Biochemist: The target is a DUF3568 family protein from Planctomycetota, possibly just one domain of it: MKTRIIWAALLSTVALAPLGCKTTIVDPVSQSRATYRMGKLTAEEPREIDAVYTASEQAMSELGLKVVQRTKDALQAELVARDAQDKKVSVKLLSITKDTTRVTIDISPVEKAQRIHSAIRDNLGL

The starting binder is a nanobody, numbered sequentially along its chain: QVQLQESGGGLVQAGGSLRLSCAASGRTSDILFYAWFRQTPGKEREFVAAINWEYGYTLYADSVKGRLTISRGNAKNTVSLQMNVLKPDDTAVYYCAAITDDFDFGFKYWGQGTQVTVSS

This is the structural model for those sequences.
């Protein structure tokens, strides 16, 4: 049984950004951590790559993103989608260990990346 | 900056064995994964095997499971690919590759490749 957490507020700290600045994002409810830099949100999830891949595809569909490219092997995966304005969104996965997957979401602004990341985590029961 | 150099390729009869080696130099402390890929003419590069350097976690393509083994080499910053029970279909250029621990994902660093030829 998945417990869905309704987000009351998302607190983000965004440093004023000279080139190369990194922002750590902590979800106040789940205490998950992500890093946003150069238009990419990166987080590590305690799930194997197949589960994260399925959750990511579902999240993109739920958010109205049309997946146009899918690649996957034992180490890496990529989902490329287009939004309603035909802008590219990519989600890349890297298997760090058998049970830990790095997720990289390539979209601006950070709020869009956070929305995708949250949907992925919801679909993983996190 | 990382440089990768493969060695150990050659000609071998089917059923035989080869051991490939990859030596890394430069900023090797940033490397998360070493991997082997292979490519035949007219085809895209195909993943073969990878090793997470910190944890020793290994991954293999289904086509090579049980026959090829990726491991840390004996020398510092060296990775090996032990190739057993070789088949003509294993004939390819084998590339060493690496991913570093930064926001740039995918295999950023590649060696020049070493030819493996498996005769019938």

Structural biologist: Every structure and binding effect we discuss is predicted, not measured.

Biochemist: The first design puts tyrosine in place of the binder's Leu32 and phenylalanine in place of Tyr55. Stronger or weaker than the start?

Structural biologist: Weaker, by prediction, with no reliable pose. Leu32 in CDR1 only grazes the target's Arg102, while Tyr55 in CDR2 rests on its Ile96. Either change could be responsible, so the start remains the incumbent.

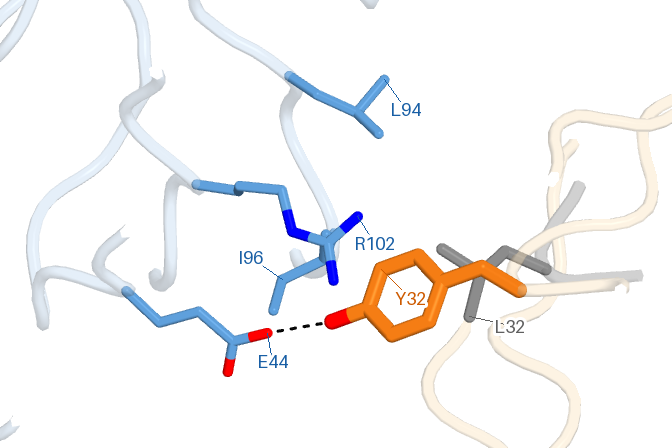
Tyrosine (orange) in place of Leu32 (gray), with target Glu44, Leu94, Ile96 and Arg102 in blue. In every panel, a dashed line is a polar contact in that particular model; the text counts only contacts that most of the models share.

Biochemist: Is binding enhanced by valine in place of Tyr55 and serine in place of Asp101?

Structural biologist: Yes, in the prediction, and this becomes the incumbent. Valine gives up the contact with target Ile96 and just brushes Thr97. In CDR3, Asp101 has no steady partner, whereas serine grazes target Arg102. Such light contacts don't explain the gain.

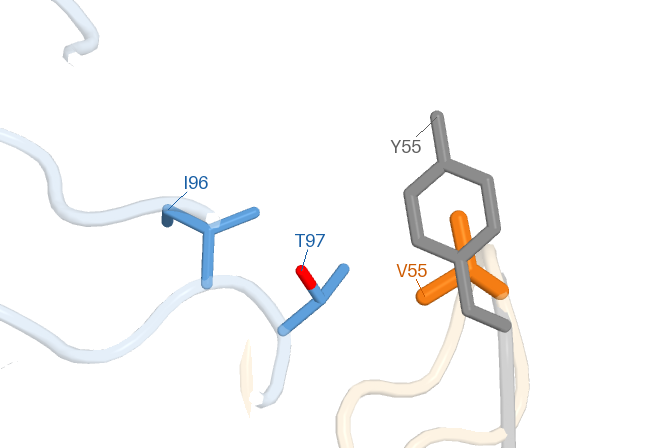
Valine in place of Tyr55, with target Ile96 and Thr97.

Biochemist: What follows from tyrosine in place of Leu59 and glycine in place of Ile99?

Structural biologist: Predicted binding becomes much weaker, without a dependable pose. Leu59 in CDR2 lies against the target's Ala74 and Leu75, and Ile99 in CDR3 skims its Gln76 and Leu94. Tyrosine may fit that greasy patch poorly, or glycine may loosen the loop.

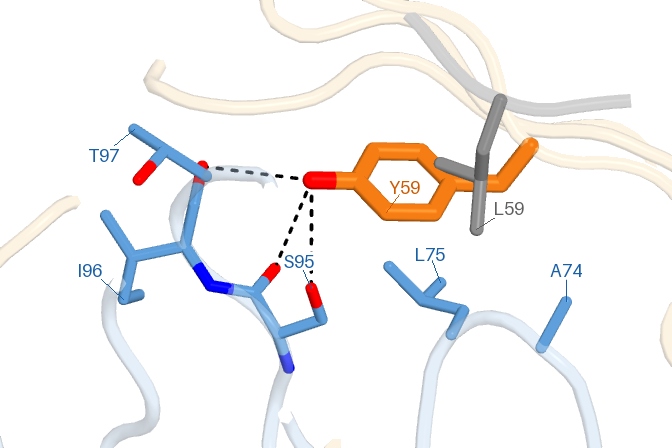
Tyrosine in place of Leu59, with target Ala74, Leu75 and Ile96.

Biochemist: How does tyrosine in place of Phe105 affect the favourability of binding?

Structural biologist: The computed favourability hardly moves, so the incumbent stays. The CDR3 phenylalanine lies across the target's Thr71, Gln76, Ala77, Glu78 and Lys92. Tyrosine keeps only Lys92, so that broad contact seems dispensable.

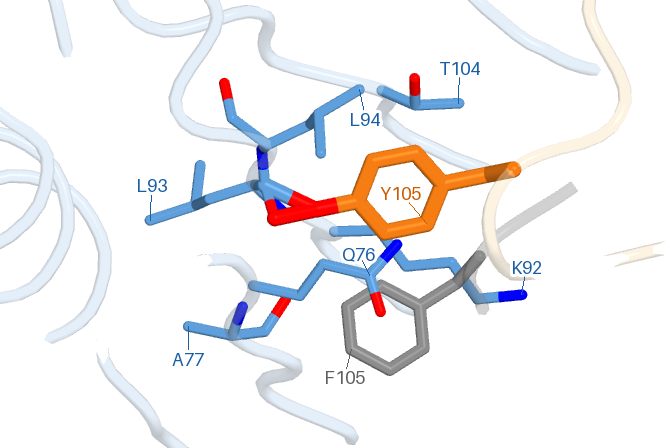
Tyrosine in place of Phe105, old binder overlaid on the new pose, with target Gln76, Ala77 and Lys92.

Biochemist: Should I worry about methionine in place of Phe33, together with tyrosine in place of Phe105?

Structural biologist: No, predicted binding improves, and we keep both. The pose shifts. Phe33 in CDR1 covers target Leu75, Leu94, Ser95 and Ile96, while methionine retains only Ile96. Tyr105 now meets target Lys40, Lys92 and Thr104, hydrogen-bonding to Lys92.

The binder's Phe47 gains contact with Leu75, its Val55 with Thr97, and its Asp104 forms a salt bridge to Arg37, though its Gly106 loses a backbone hydrogen bond to Gln76. Since tyrosine alone is neutral, flexible methionine probably matters, by itself or in combination.

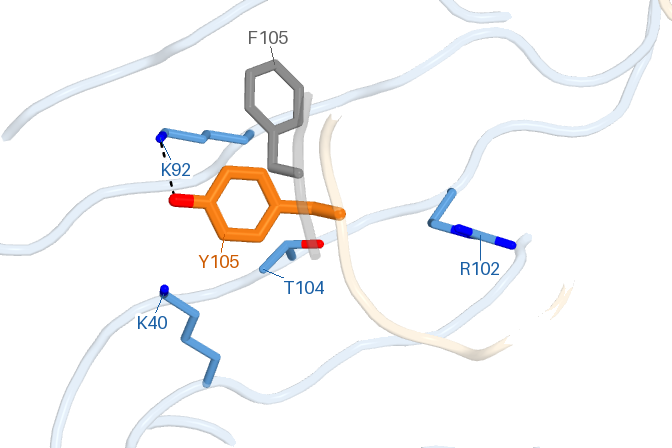
Tyrosine in place of Phe105, old binder overlaid on the new pose, with target Lys40, Lys92 and Thr104.

Biochemist: Does valine in place of Tyr57, with phenylalanine in place of Ile99, make a stronger or weaker binder?

Structural biologist: A far weaker one in the model, with no trustworthy pose. Tyr57 in CDR2 hydrogen-bonds to target Ser95 and lies along Ile96, Thr97 and Lys98. Valine has neither the reach nor the hydroxyl. Ile99 only skims target Leu94 and Arg102, but a ring there could also hurt.

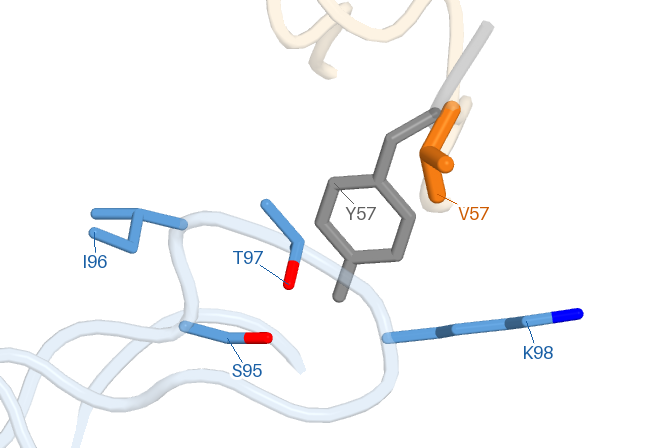
Valine in place of Tyr57, overlaid on the earlier pose, with target Ser95 through Lys98.

Biochemist: Does tryptophan in place of Asn52 enhance binding?

Structural biologist: No, predicted binding drops sharply and the pose becomes uncertain. This CDR2 asparagine hydrogen-bonds to the backbone of target Ile96. A bulky indole probably cannot reproduce that close polar fit.

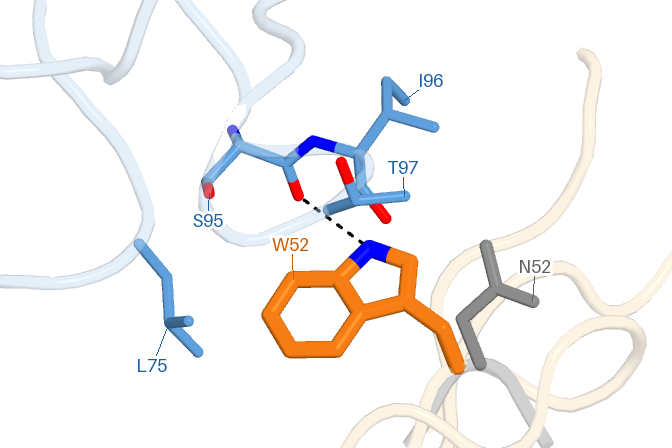
Tryptophan in place of Asn52, with target Leu75, Ser95, Ile96 and Thr97.

Biochemist: What is the consequence of isoleucine in place of Asn52 and alanine in place of Asp104?

Structural biologist: Much weaker predicted binding, and no credible pose. Isoleucine's side chain cannot hydrogen-bond to target Ile96. Alanine cannot keep the salt bridge to target Arg37 made by Asp104, which also has a backbone hydrogen bond to target Arg102. Losing asparagine may suffice, given the previous design.

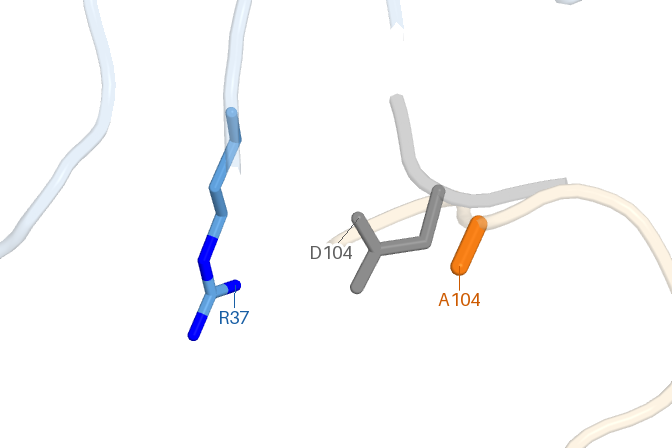
Alanine in place of Asp104, overlaid on the earlier pose, with target Arg37.

Biochemist: How does favourability respond to phenylalanine in place of Ile99 and tryptophan in place of Asp104?

Structural biologist: It falls steeply in the calculation, leaving no convincing pose. Tryptophan removes the charge that pairs with target Arg37, and both changes add bulk to CDR3. Phenylalanine at 99, where isoleucine skims target Leu94, has now featured in two large losses, but never alone.

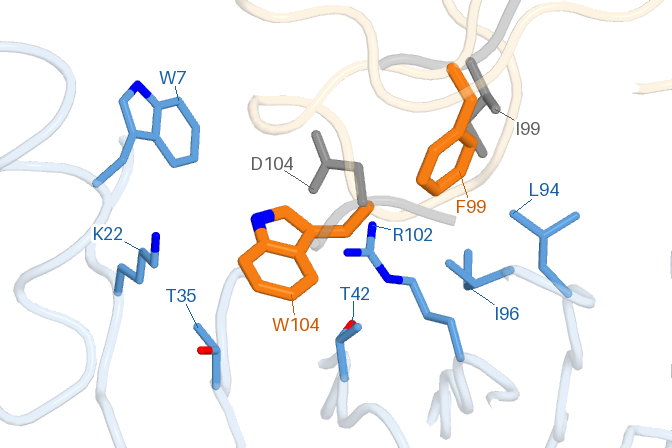
Tryptophan in place of Asp104 and phenylalanine in place of Ile99, with target Thr42, Leu94 and Arg102.

Biochemist: I'm worried about threonine in place of Leu59 and asparagine in place of Phe107. Should I be?

Structural biologist: Yes, binding is predicted to worsen greatly, with no settled pose. Leu59 and CDR3's Phe107 both press against target Leu75, and Leu59 also meets Ala74. Smaller, polar side chains presumably cover that hydrophobic patch poorly.

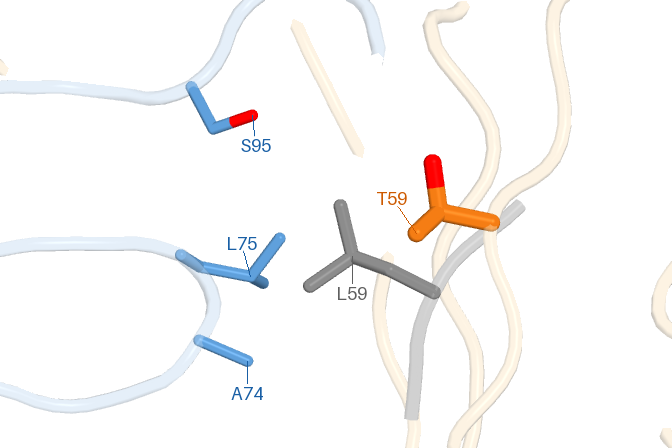
Threonine in place of Leu59, with target Ala74, Leu75 and Ser95.

Biochemist: Stronger or weaker with leucine in place of Tyr57 and alanine in place of Ser101?

Structural biologist: Far weaker, the model says, and it cannot place the binder reliably. Ser101 merely brushes target Arg102, so I suspect the leucine, which lacks tyrosine's hydroxyl for target Ser95 and its flat face for Ile96 through Lys98.

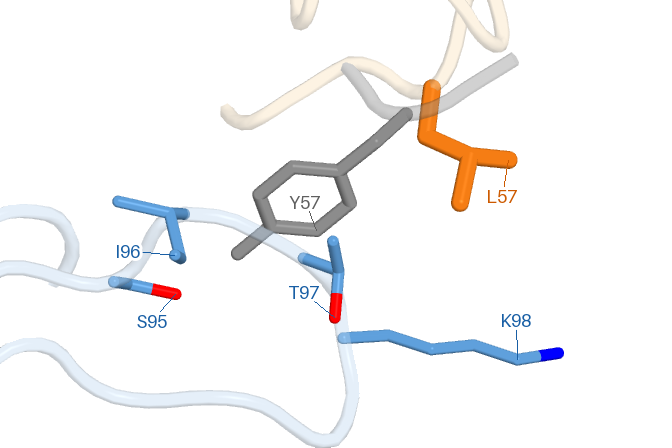
Leucine in place of Tyr57, overlaid on the earlier pose, with target Ser95 through Lys98.

Biochemist: Is binding enhanced by glycine in place of Asp30 and serine in place of Phe103?

Structural biologist: Yes, as modelled, giving a new incumbent. Position 30 in CDR1 has no steady contact either way. Serine gives up Phe103's contacts with target Thr35, Thr42 and Glu44, including a backbone hydrogen bond to Thr42. Meanwhile the binder's Met33 gains Leu94, its Ser101 gains a backbone hydrogen bond to Arg102, and its Val55 loses Thr97. CDR3 may settle better, but neither change can be credited alone.

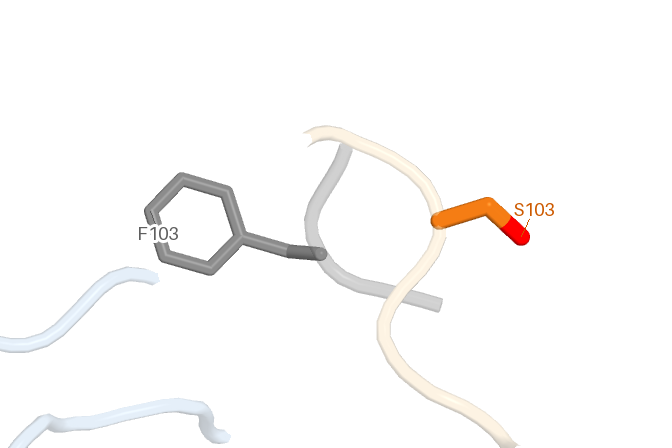
Serine in place of Phe103, old binder overlaid on the new pose, with no target residue near enough to draw.

Biochemist: What does leucine in place of Asp104 do to binding?

Structural biologist: It strengthens predicted binding, and we carry it forward. In the incumbent, Asp104 no longer has its salt bridge and only grazes the target's Thr42 and Thr104. Leucine nestles against target Arg37, Met38 and Lys40, and the binder's Asp102 gains a backbone hydrogen bond to Arg37. Arginine and lysine have long hydrocarbon stems, which may explain why leucine suits this basic patch.

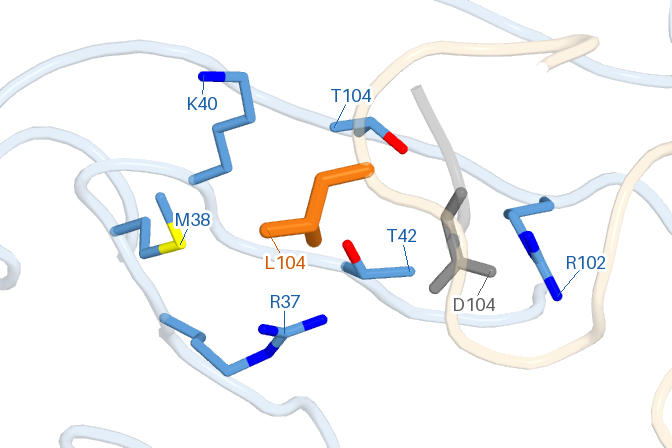
Leucine in place of Asp104, with target Arg37, Met38 and Lys40.

Biochemist: Does leucine in place of Thr100 alter the favourability of binding?

Structural biologist: It is essentially unaffected in the prediction, so threonine stays. Both side chains make only glancing contact with target Arg102, suggesting that this CDR3 position contributes little.

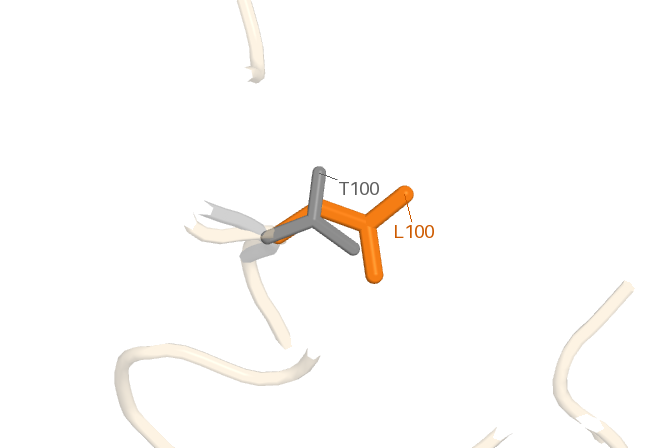
Leucine in place of Thr100, with no target residue near enough to draw.

Biochemist: Need I worry about leucine in place of Tyr57 with histidine in place of Tyr105?

Structural biologist: Yes, predicted binding suffers badly, and no clear pose emerges. Tyr105 now leans only on target Lys40, whereas Tyr57 still holds the stretch from Ser95 to Lys98. Losing Tyr57 again looks the likelier cause.

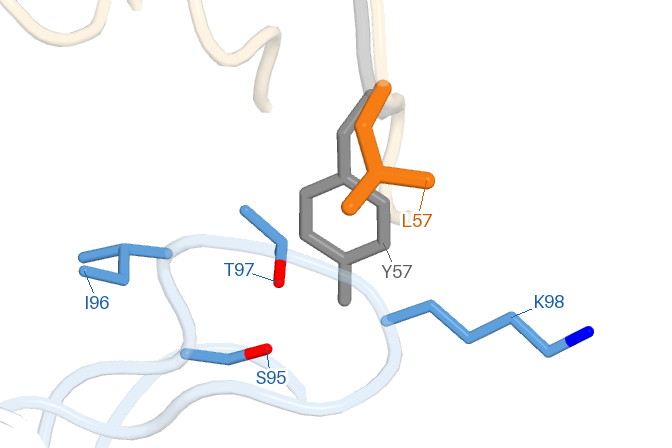
Leucine in place of Tyr57, overlaid on the earlier pose, with target Ser95 through Lys98.

Biochemist: Is a design with valine in place of Thr100 and glycine in place of Tyr105 stronger or weaker?

Structural biologist: Neither; it is predicted to bind about equally, and the incumbent stands. Valine grazes target Arg102 as threonine does. Glycine abandons target Lys40, apparently at little cost.

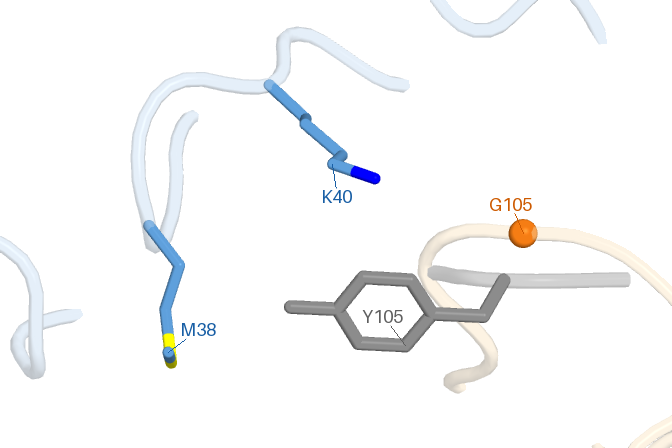
Glycine in place of Tyr105, with target Met38 and Lys40.

Biochemist: Does histidine in place of Tyr105, on its own, enhance binding?

Structural biologist: No, predicted binding is essentially unaltered, so tyrosine stays. Histidine only brushes target Lys40, where tyrosine makes fuller contact. That tolerance points to leucine at 57 as the cause of the loss when the two are paired.

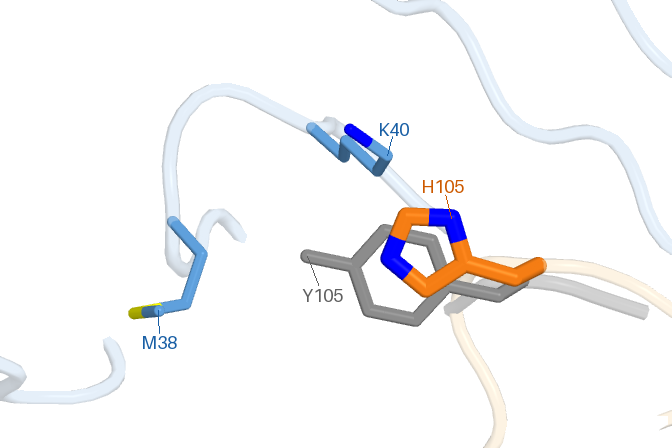
Histidine in place of Tyr105, with target Met38 and Lys40.

Biochemist: Which design is best overall?

Structural biologist: The one that introduces Leu104, also carrying Gly30, Met33, Val55, Ser101, Ser103 and Tyr105. It is predicted to bind far better than the start, and its modelled interface is well defined: QVQLQESGGGLVQAGGSLRLSCAASGRTSGILMYAWFRQTPGKEREFVAAINWEVGYTLYADSVKGRLTISRGNAKNTVSLQMNVLKPDDTAVYYCAAITSDSLYGFKYWGQGTQVTVSS

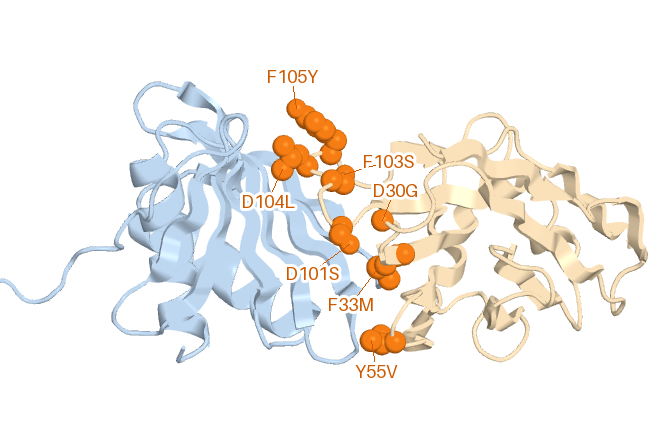
The final complex, target pale blue and binder pale orange, with side chains that differ from the start as orange spheres.

Biochemist: So what does this target want from a binder?

Structural biologist: The predictions favor hydrophobic cover for the target's Leu75, supplied by the binder's Met33, Phe47, Ala50, Leu59 and Phe107, and for its Leu94, supplied by Met33 and Ile99. They favor asparagine at binder position 52, bonding to the target's Ile96 backbone, and tyrosine at 57, bonding to Ser95 and lying along Ile96 through Lys98. In CDR3, they favor leucine at 104 against target Arg37, Met38 and Lys40, with backbone hydrogen bonds from Ser101 to target Arg102 and from Asp102 to target Arg37.

Binder positions 100 and 105 look tolerant. Avoid large or greasy replacements at 52 and aliphatic ones at 57. Polar residues at 59 and 107, and glycine or phenylalanine at 99, also look risky, though that evidence comes only from paired changes.